# A minibinder against shikimate kinase

The binder covers a mixed surface of shikimate kinase from Enterocloster: loops bearing leucine and phenylalanine side chains, and neighboring helices where hydrophobic residues lie among charged ones.

Target sequence: MIIAGFSGIGKTTFCQKVENAVDFGCMPFKYSNFDKLLASGRPVESFKASLELDFIFGWEFSYRDAILDYHRQNPQAYLIIPSVERVLEDLGQAGVPYVLCYPETGARQEYLRRFKSRGNSPDFIDIFIGGWDNWMESLRKDSCGIHIEMKPHQYLLDLKDPIDRLAPLTSTLPPDPRSAAAPEAPI

Starting binder, 63 residues: MKEDELWRIVEKYGLPKQFYKVIEKYLPKLLKLLDKFEEEYPGDLKGAKNVISDFVFDVIMGD

Modelled complex:
Amino acid sequence: MIIAGFSGIGKTTFCQKVENAVDFGCMPFKYSNFDKLLASGRPVESFKASLELDFIFGWEFSYRDAILDYHRQNPQAYLIIPSVERVLEDLGQAGVPYVLCYPETGARQEYLRRFKSRGNSPDFIDIFIGGWDNWMESLRKDSCGIHIEMKPHQYLLDLKDPIDRLAPLTSTLPPDPRSAAAPEAPI
Amino acid sequence: MKEDELWRIVEKYGLPKQFYKVIEKYLPKLLKLLDKFEEEYPGDLKGAKNVISDFVFDVIMGD
Repeated sequence: MIIAGFSGIGKTTFCQKVENAVDFGCMPFKYSNFDKLLASGRPVESFKASLELDFIFGWEFSYRDAILDYHRQNPQAYLIIPSVERVLEDLGQAGVPYVLCYPETGARQEYLRRFKSRGNSPDFIDIFIGGWDNWMESLRKDSCGIHIEMKPHQYLLDLKDPIDRLAPLTSTLPPDPRSAAAPEAPI
Repeated sequence: MKEDELWRIVEKYGLPKQFYKVIEKYLPKLLKLLDKFEEEYPGDLKGAKNVISDFVFDVIMGD
């Protein structure tokens, strides 16, 4: 099961409490030295925007391939990914089923509370809360995923039973996209 | 001037207003990253816009 989710929906708690759930974040694919820096024992926050991170151009193609490989090898797992538009477009074009979880537009104040309480920076809040309506509109326009629009009080863990009922719709894998989807796509 | 360079990036790539503060704050680092991208992928405006977006989201997750 591939589950894509907006920031603040409770992806970390879901992965902590649900057996066979994997937080499959994109950071290790974005930077060639991420695993080395993480192995140093330093907090991830200390690597941020510093000149220490070696950005990999075109990282999303390797990330998509890794998502597919993991899902094929672990069909019983909940694979938790961020709702990155380019990644979701690539999954959709490859016919890969996913569930997309995001808050209803009216949940803005609850997510402001969540972001503040977890210590997110003013810049983070300005981007996600300041652009809230545009973020929610963009997520609603996703044409490829099965959408779950979340009420303000809900976390991803509250959606586990609804998500499990979608398993028949998400059990069919397409042909291996690496043999069909050589990167002729943008970039 | 930094303000002129900010406006050129914003105009060239059609960036949302929400990015302006972050781009200005980290402009020297972003310009180095864009120079490296342009060296490898000359004239790829869509790719450069994606690099800017990734940079903005990465720095705000970590500040």

All structures and outcomes here are computed predictions, and binding has not been measured. Each candidate edits the working design, meaning the best binder so far.

## Helix 2 and the face of helix 3

Binder K32, in helix 2, makes no lasting contact with the target. Might K32W be expected to bind more poorly?

Result: No; predicted binding is similar. Tryptophan also finds no steady partner, which probably explains why its large ring adds nothing. The working design keeps lysine.

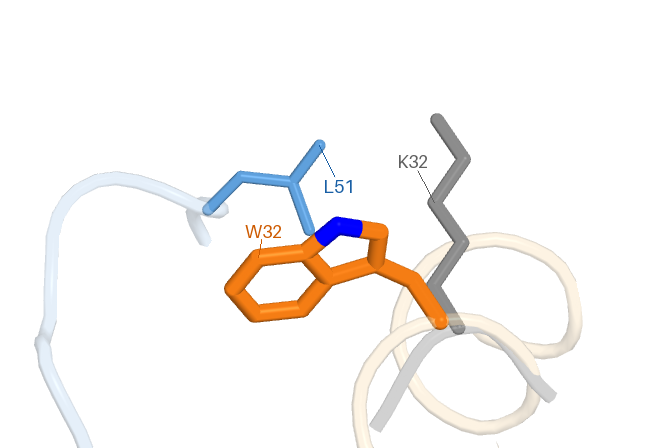
K32W near target L51, with the old side chain gray, the new one orange and target residues blue. Here and below, any dashes link polar atoms that lie close in one sampled model; the description keeps to bonds found in a majority of the models.

Binder Q18, in helix 2, rests against target I127 and G131. If only predicted improvements are worth keeping, does Q18N qualify?

Result: It doesn't; modelled binding is flat. The shorter amide leaves target G131 but still touches I127 and hydrogen bonds to its backbone, apparently an even trade.

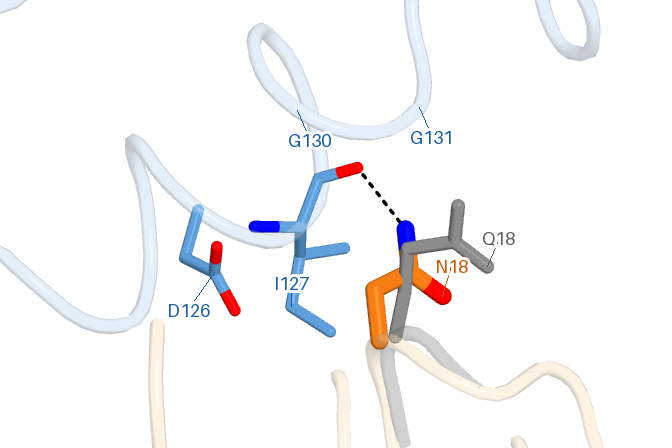
Q18N with target D126, I127, G130 and G131.

Binder F57, in helix 3, lies against target I127, F128 and W135. Does F57L sacrifice predicted binding strength?

Result: No, predicted strength improves greatly, and F57L enters the working design. Leucine keeps target F128 and W135 while releasing I127, and binder Q18 gains contact with target D126 and a hydrogen bond to the G130 backbone. The smaller side chain may let the helices settle more snugly.

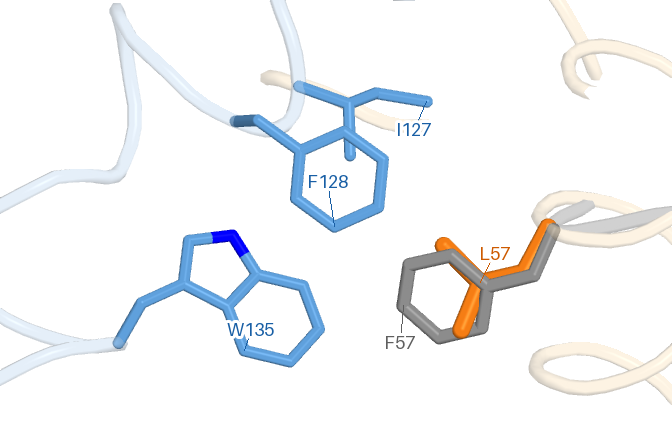
F57L with target I127, F128 and W135.

Binder N50, in helix 3, touches target R86. Is the N50Y version predicted to be a better binder than the working design?

Result: No, they are computed to be on par, and asparagine stays. Tyrosine meets the same arginine without finding another partner.

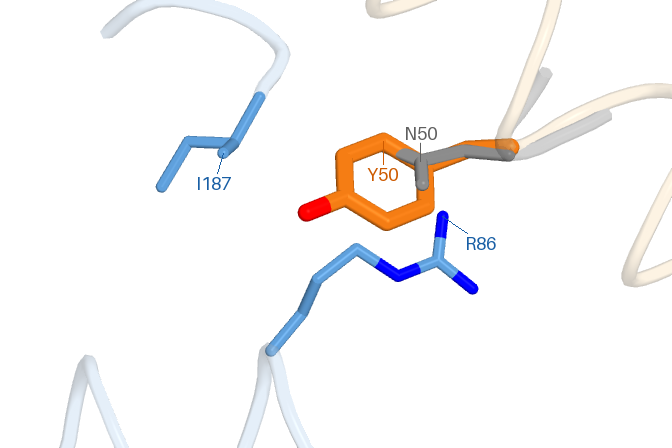
N50Y with target R86 and I187.

## Where helix 2 meets the target

Binder Q18 touches target D126, I127, G130 and G131 and hydrogen bonds to the G130 backbone, while binder K25 forms a salt bridge with target D123. Is predicted binding diminished by Q18M with K25H?

Result: Yes, predicted binding is greatly diminished. Methionine cannot make the amide's hydrogen bond, and histidine has no stable target contact. Either polar loss could be responsible, since the edits come together.

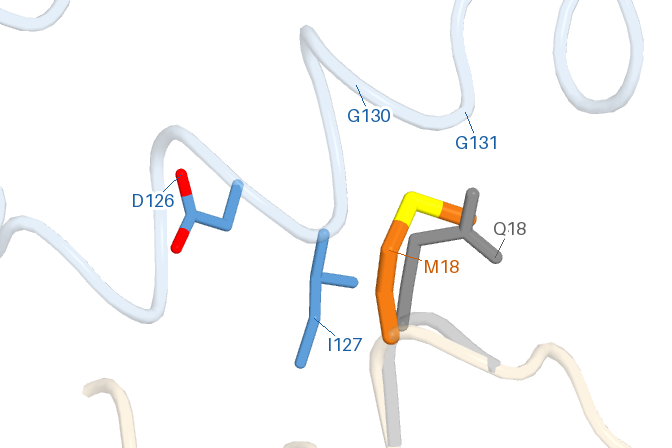
Q18M with target D126, I127, G130 and G131.

Binder L33, in helix 2, sits against target loop residues F55 and F57. Might L33M be expected to bind more poorly?

Result: No; binding is expected to be similar, and leucine stays. Methionine touches only target F55, but its flexible, nonpolar chain seems an adequate substitute.

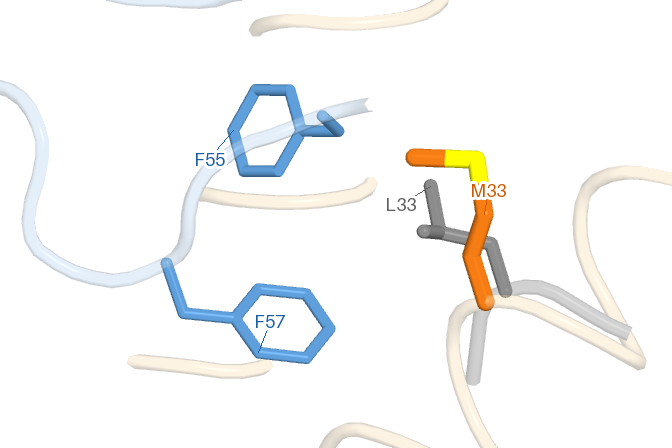
L33M with target F55 and F57.

Binder Y26, in helix 2, leans on target L51. Does Y26K qualify as a predicted improvement?

Result: It doesn't; modelled binding falls sharply. The new lysine and binder K29 both contact target S50 instead of L51, and binder D54 loses its salt bridge to target K30. The aromatic ring probably covers the target leucine better than a charged chain can.

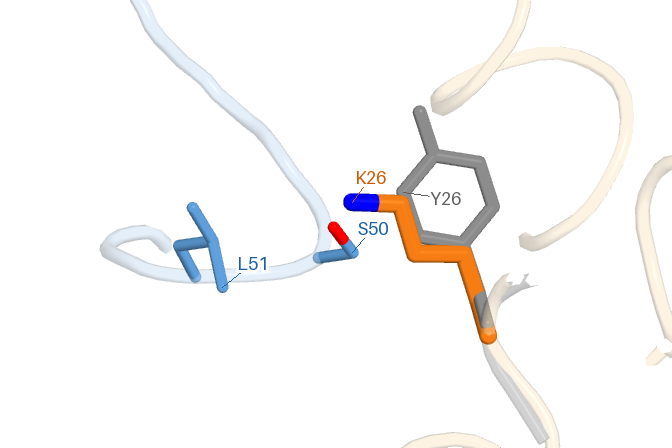
Y26K with target S50 and L51.

## Around the target's hydrophobic patch and acidic rim

Binder L57 nestles against target F128 and W135. Does L57M sacrifice predicted binding strength?

Result: Yes, strength is sacrificed in the model. Methionine adds contact with target I127, while binder D54 loses its salt bridge to target K30. Both phenylalanine and methionine reach that isoleucine yet fare worse, suggesting that leucine's compact shape matters more than reach.

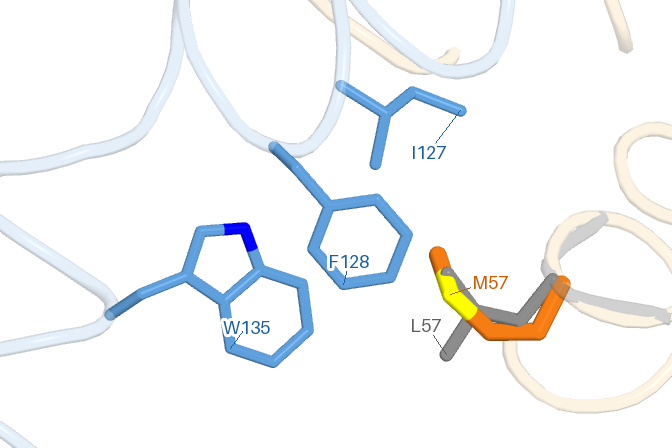
L57M with target I127, F128 and W135.

Binder I60, late in helix 3, contacts target D123, F124 and I127. Is the I60P version predicted to be a better binder?

Result: No, it is predicted to be far poorer. Proline loses target I127, and binder Q18 loses its hydrogen bond to target G130. Lacking a backbone amide hydrogen, proline may distort the helix end and shift the binder.

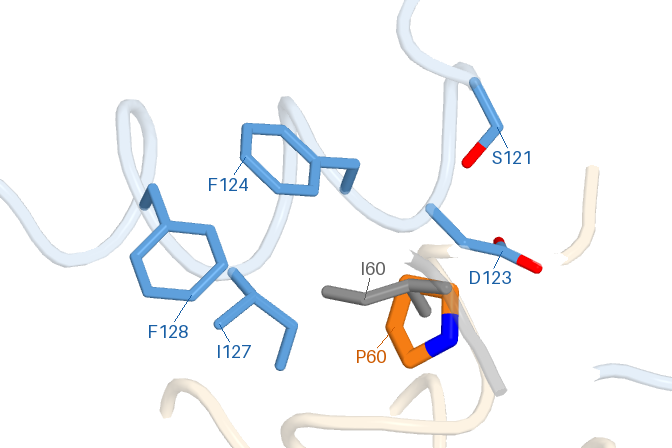
I60P with target D123, F124, I127 and their neighbors.

Binder K21, in helix 2, forms salt bridges with target D123 and D126. Is predicted binding diminished in the K21R variant?

Result: No, predicted binding is undiminished, though no better, so lysine stays. Arginine makes the same bridges, suggesting that either positive side chain serves.

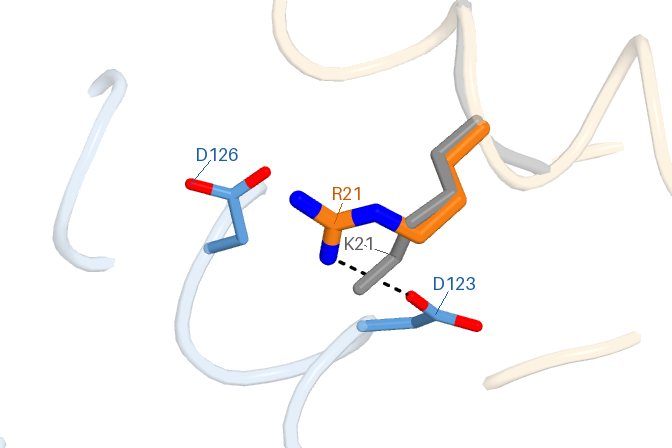
K21R with target D123 and D126.

In helix 3, binder I60 meets target D123, F124 and I127, while binder G62 only grazes target E45 and K48. Might I60V with G62A be expected to bind more poorly?

Result: No; it is expected to bind better, and both edits join the working design. Valine keeps isoleucine's partners, and alanine settles against target E45 and K48, although binder D54 loses its salt bridge to target K30. Alanine's added methyl and helix preference may help, as may valine's smaller size, but neither edit is tested alone.

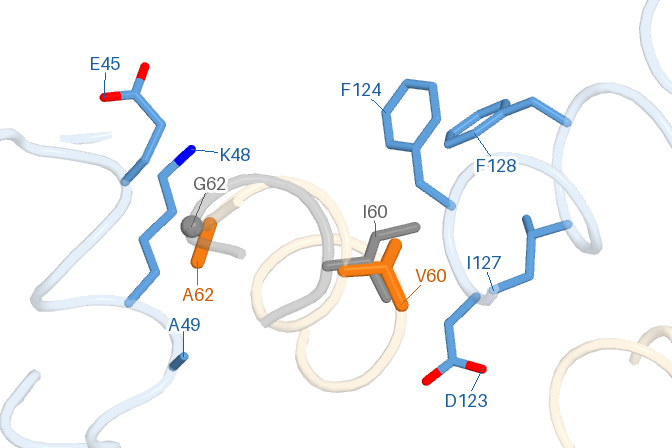
I60V and G62A with target E45, K48, D123, F124 and I127.

## The polar contacts

Binder Q18 touches target D126, I127 and G130, hydrogen bonding to the glycine's backbone, and binder N50 touches target R86. Does Q18E with N50Y qualify as a predicted improvement?

Result: It doesn't; computed binding goes down. Tyrosine stays against target R86, but glutamate loses the hydrogen bond and brings negative charge beside target D126. N50Y alone is neutral in an earlier working design, so Q18E is the likelier cause.

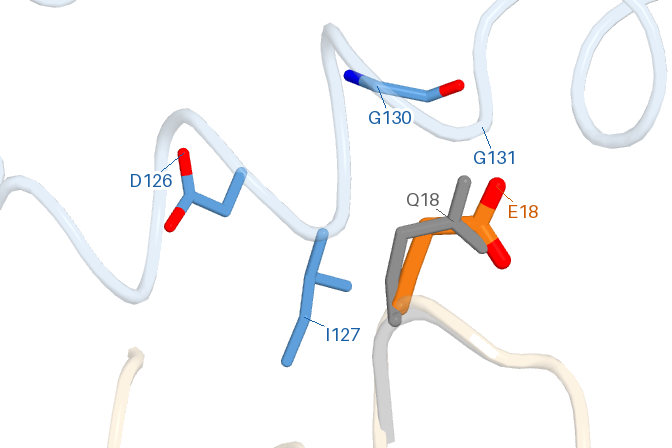
Q18E with target D126, I127, G130 and G131.

Binder E40, in helix 2, touches target F57. Binder D58, in helix 3, forms a salt bridge with target K30 and a hydrogen bond with Y31. Does E40M with D58L sacrifice predicted strength?

Result: No, predicted strength is preserved, but neither edit is kept. Methionine still meets target F57, and leucine lies against target Y31, K48, L51, L53 and F55. New nonpolar contact may offset the lost polar bonds.

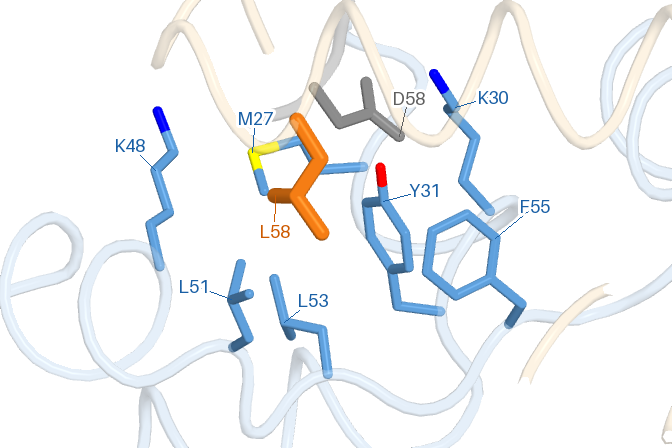
D58L with target K30, Y31, K48, L51, L53 and F55.

Binder K25 pairs with target D123. Binder D54, in helix 3, touches target K30 and F55, hydrogen bonds to W59 and forms a salt bridge with R86. Is the version with K25E and D54E predicted to be a better binder?

Result: No, it is poorer in the model. Binder E25 puts like charge near target D123, and binder K21 loses its bridge to target D126. Binder E54 retains only target W59. Repulsion and a poorly fitting longer acid could both contribute.

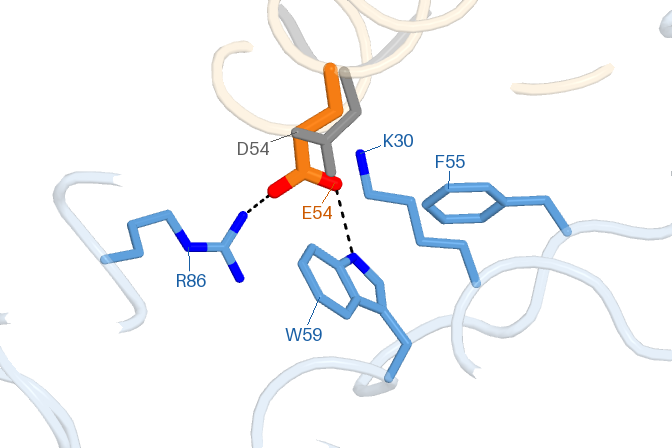
D54E with target K30, F55, W59 and R86.

## The target loop and the interface margins

Binder K36, in helix 2, lies along target F57. Is predicted binding diminished in the K36R variant?

Result: No, it is computed to be about the same, and lysine stays. Arginine keeps the contact and hydrogen bonds to the backbone of target F55, without evident benefit.

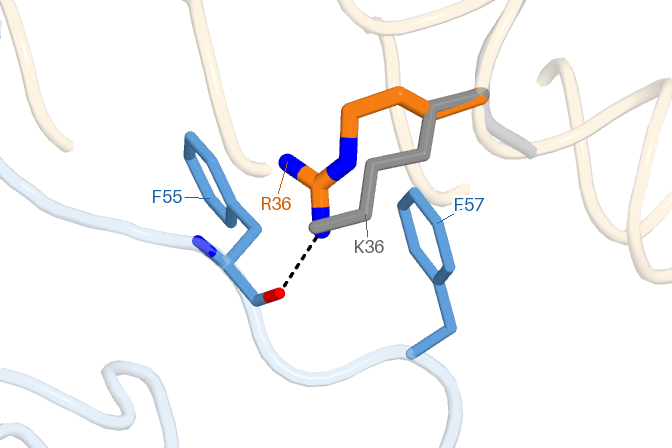
K36R with target F55 and F57.

Binder L33 now touches only target F57. Might L33W be expected to bind more poorly?

Result: Yes, much poorer binding is expected. Tryptophan leaves target F57 for Y31 and F55. Since methionine also gives up that contact without penalty, the bulk of the rigid ring is the likelier problem.

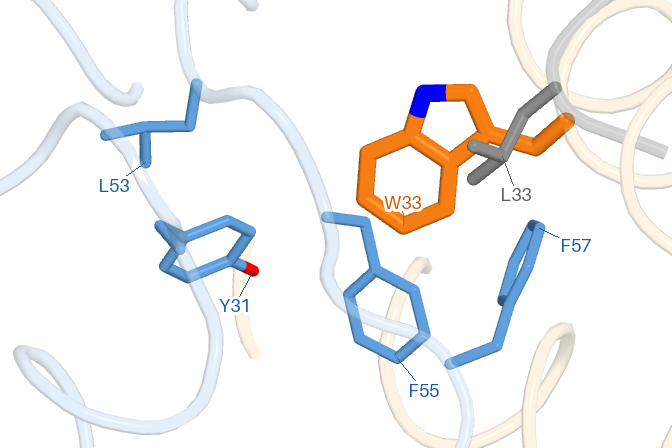
L33W with target Y31, L53, F55 and F57.

Binder V59, in helix 3, just brushes target L51. Does V59I qualify as a predicted improvement?

Result: It doesn't; modelled binding is flat. Isoleucine only skims target K48. Binder D54 regains its salt bridge to target K30, but that bridge does not track outcomes consistently.

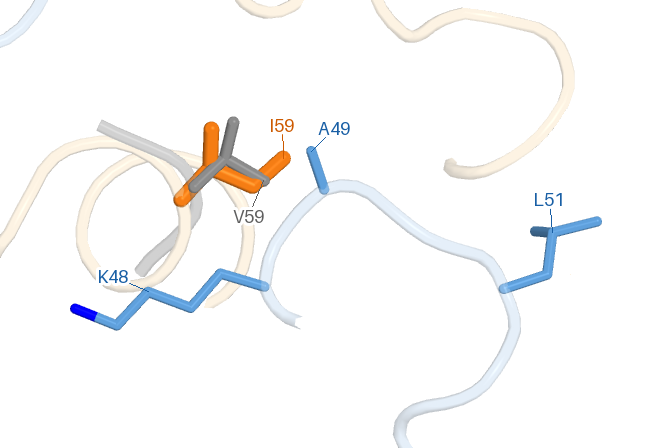
V59I with target K48, A49 and L51.

Binder L45, in helix 3, has no persistent target partner. Does L45D sacrifice predicted binding strength?

Result: No, predicted strength is preserved, and leucine stays. Aspartate likewise makes no lasting contact, probably because the position lies outside the interface.

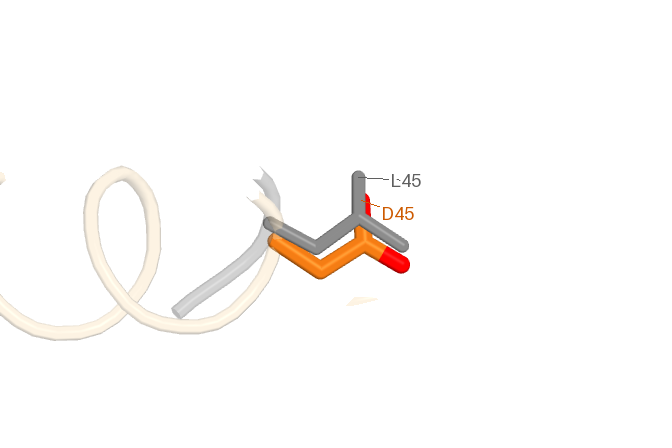
L45D, with no target residue near enough to draw.

## The interface as a whole

The best design carries F57L, I60V and G62A. It is predicted to bind far better than the start, and its interface is modelled with confidence.

Final sequence: MKEDELWRIVEKYGLPKQFYKVIEKYLPKLLKLLDKFEEEYPGDLKGAKNVISDFVLDVVMAD

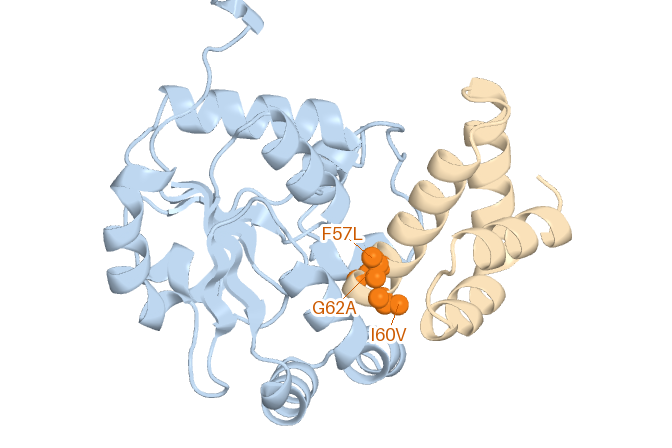
The final complex, with the target pale blue, the binder pale orange and the changed side chains as orange spheres.

The predictions favor compact hydrophobic side chains on helix 3: leucine at binder position 57 against target F128 and W135, and valine at 60 together with alanine at 62. Along the target loop, they favor binder Y26 over target L51, and leucine or methionine at binder position 33.

Among polar contacts, they favor keeping binder Q18 for the target backbone, positive charges at binder positions 21 and 25 facing the target aspartates, and binder D54 for target W59 and R86. The evidence for positions 18, 25 and 54 rests largely on paired edits. Binder position 58 tolerates leucine, at least alongside E40M.

In the binder, the predictions argue against proline at 60, tryptophan at 33, lysine at 26, phenylalanine or methionine at 57, and probably glutamate at 18 or 25, beside the target's acidic rim.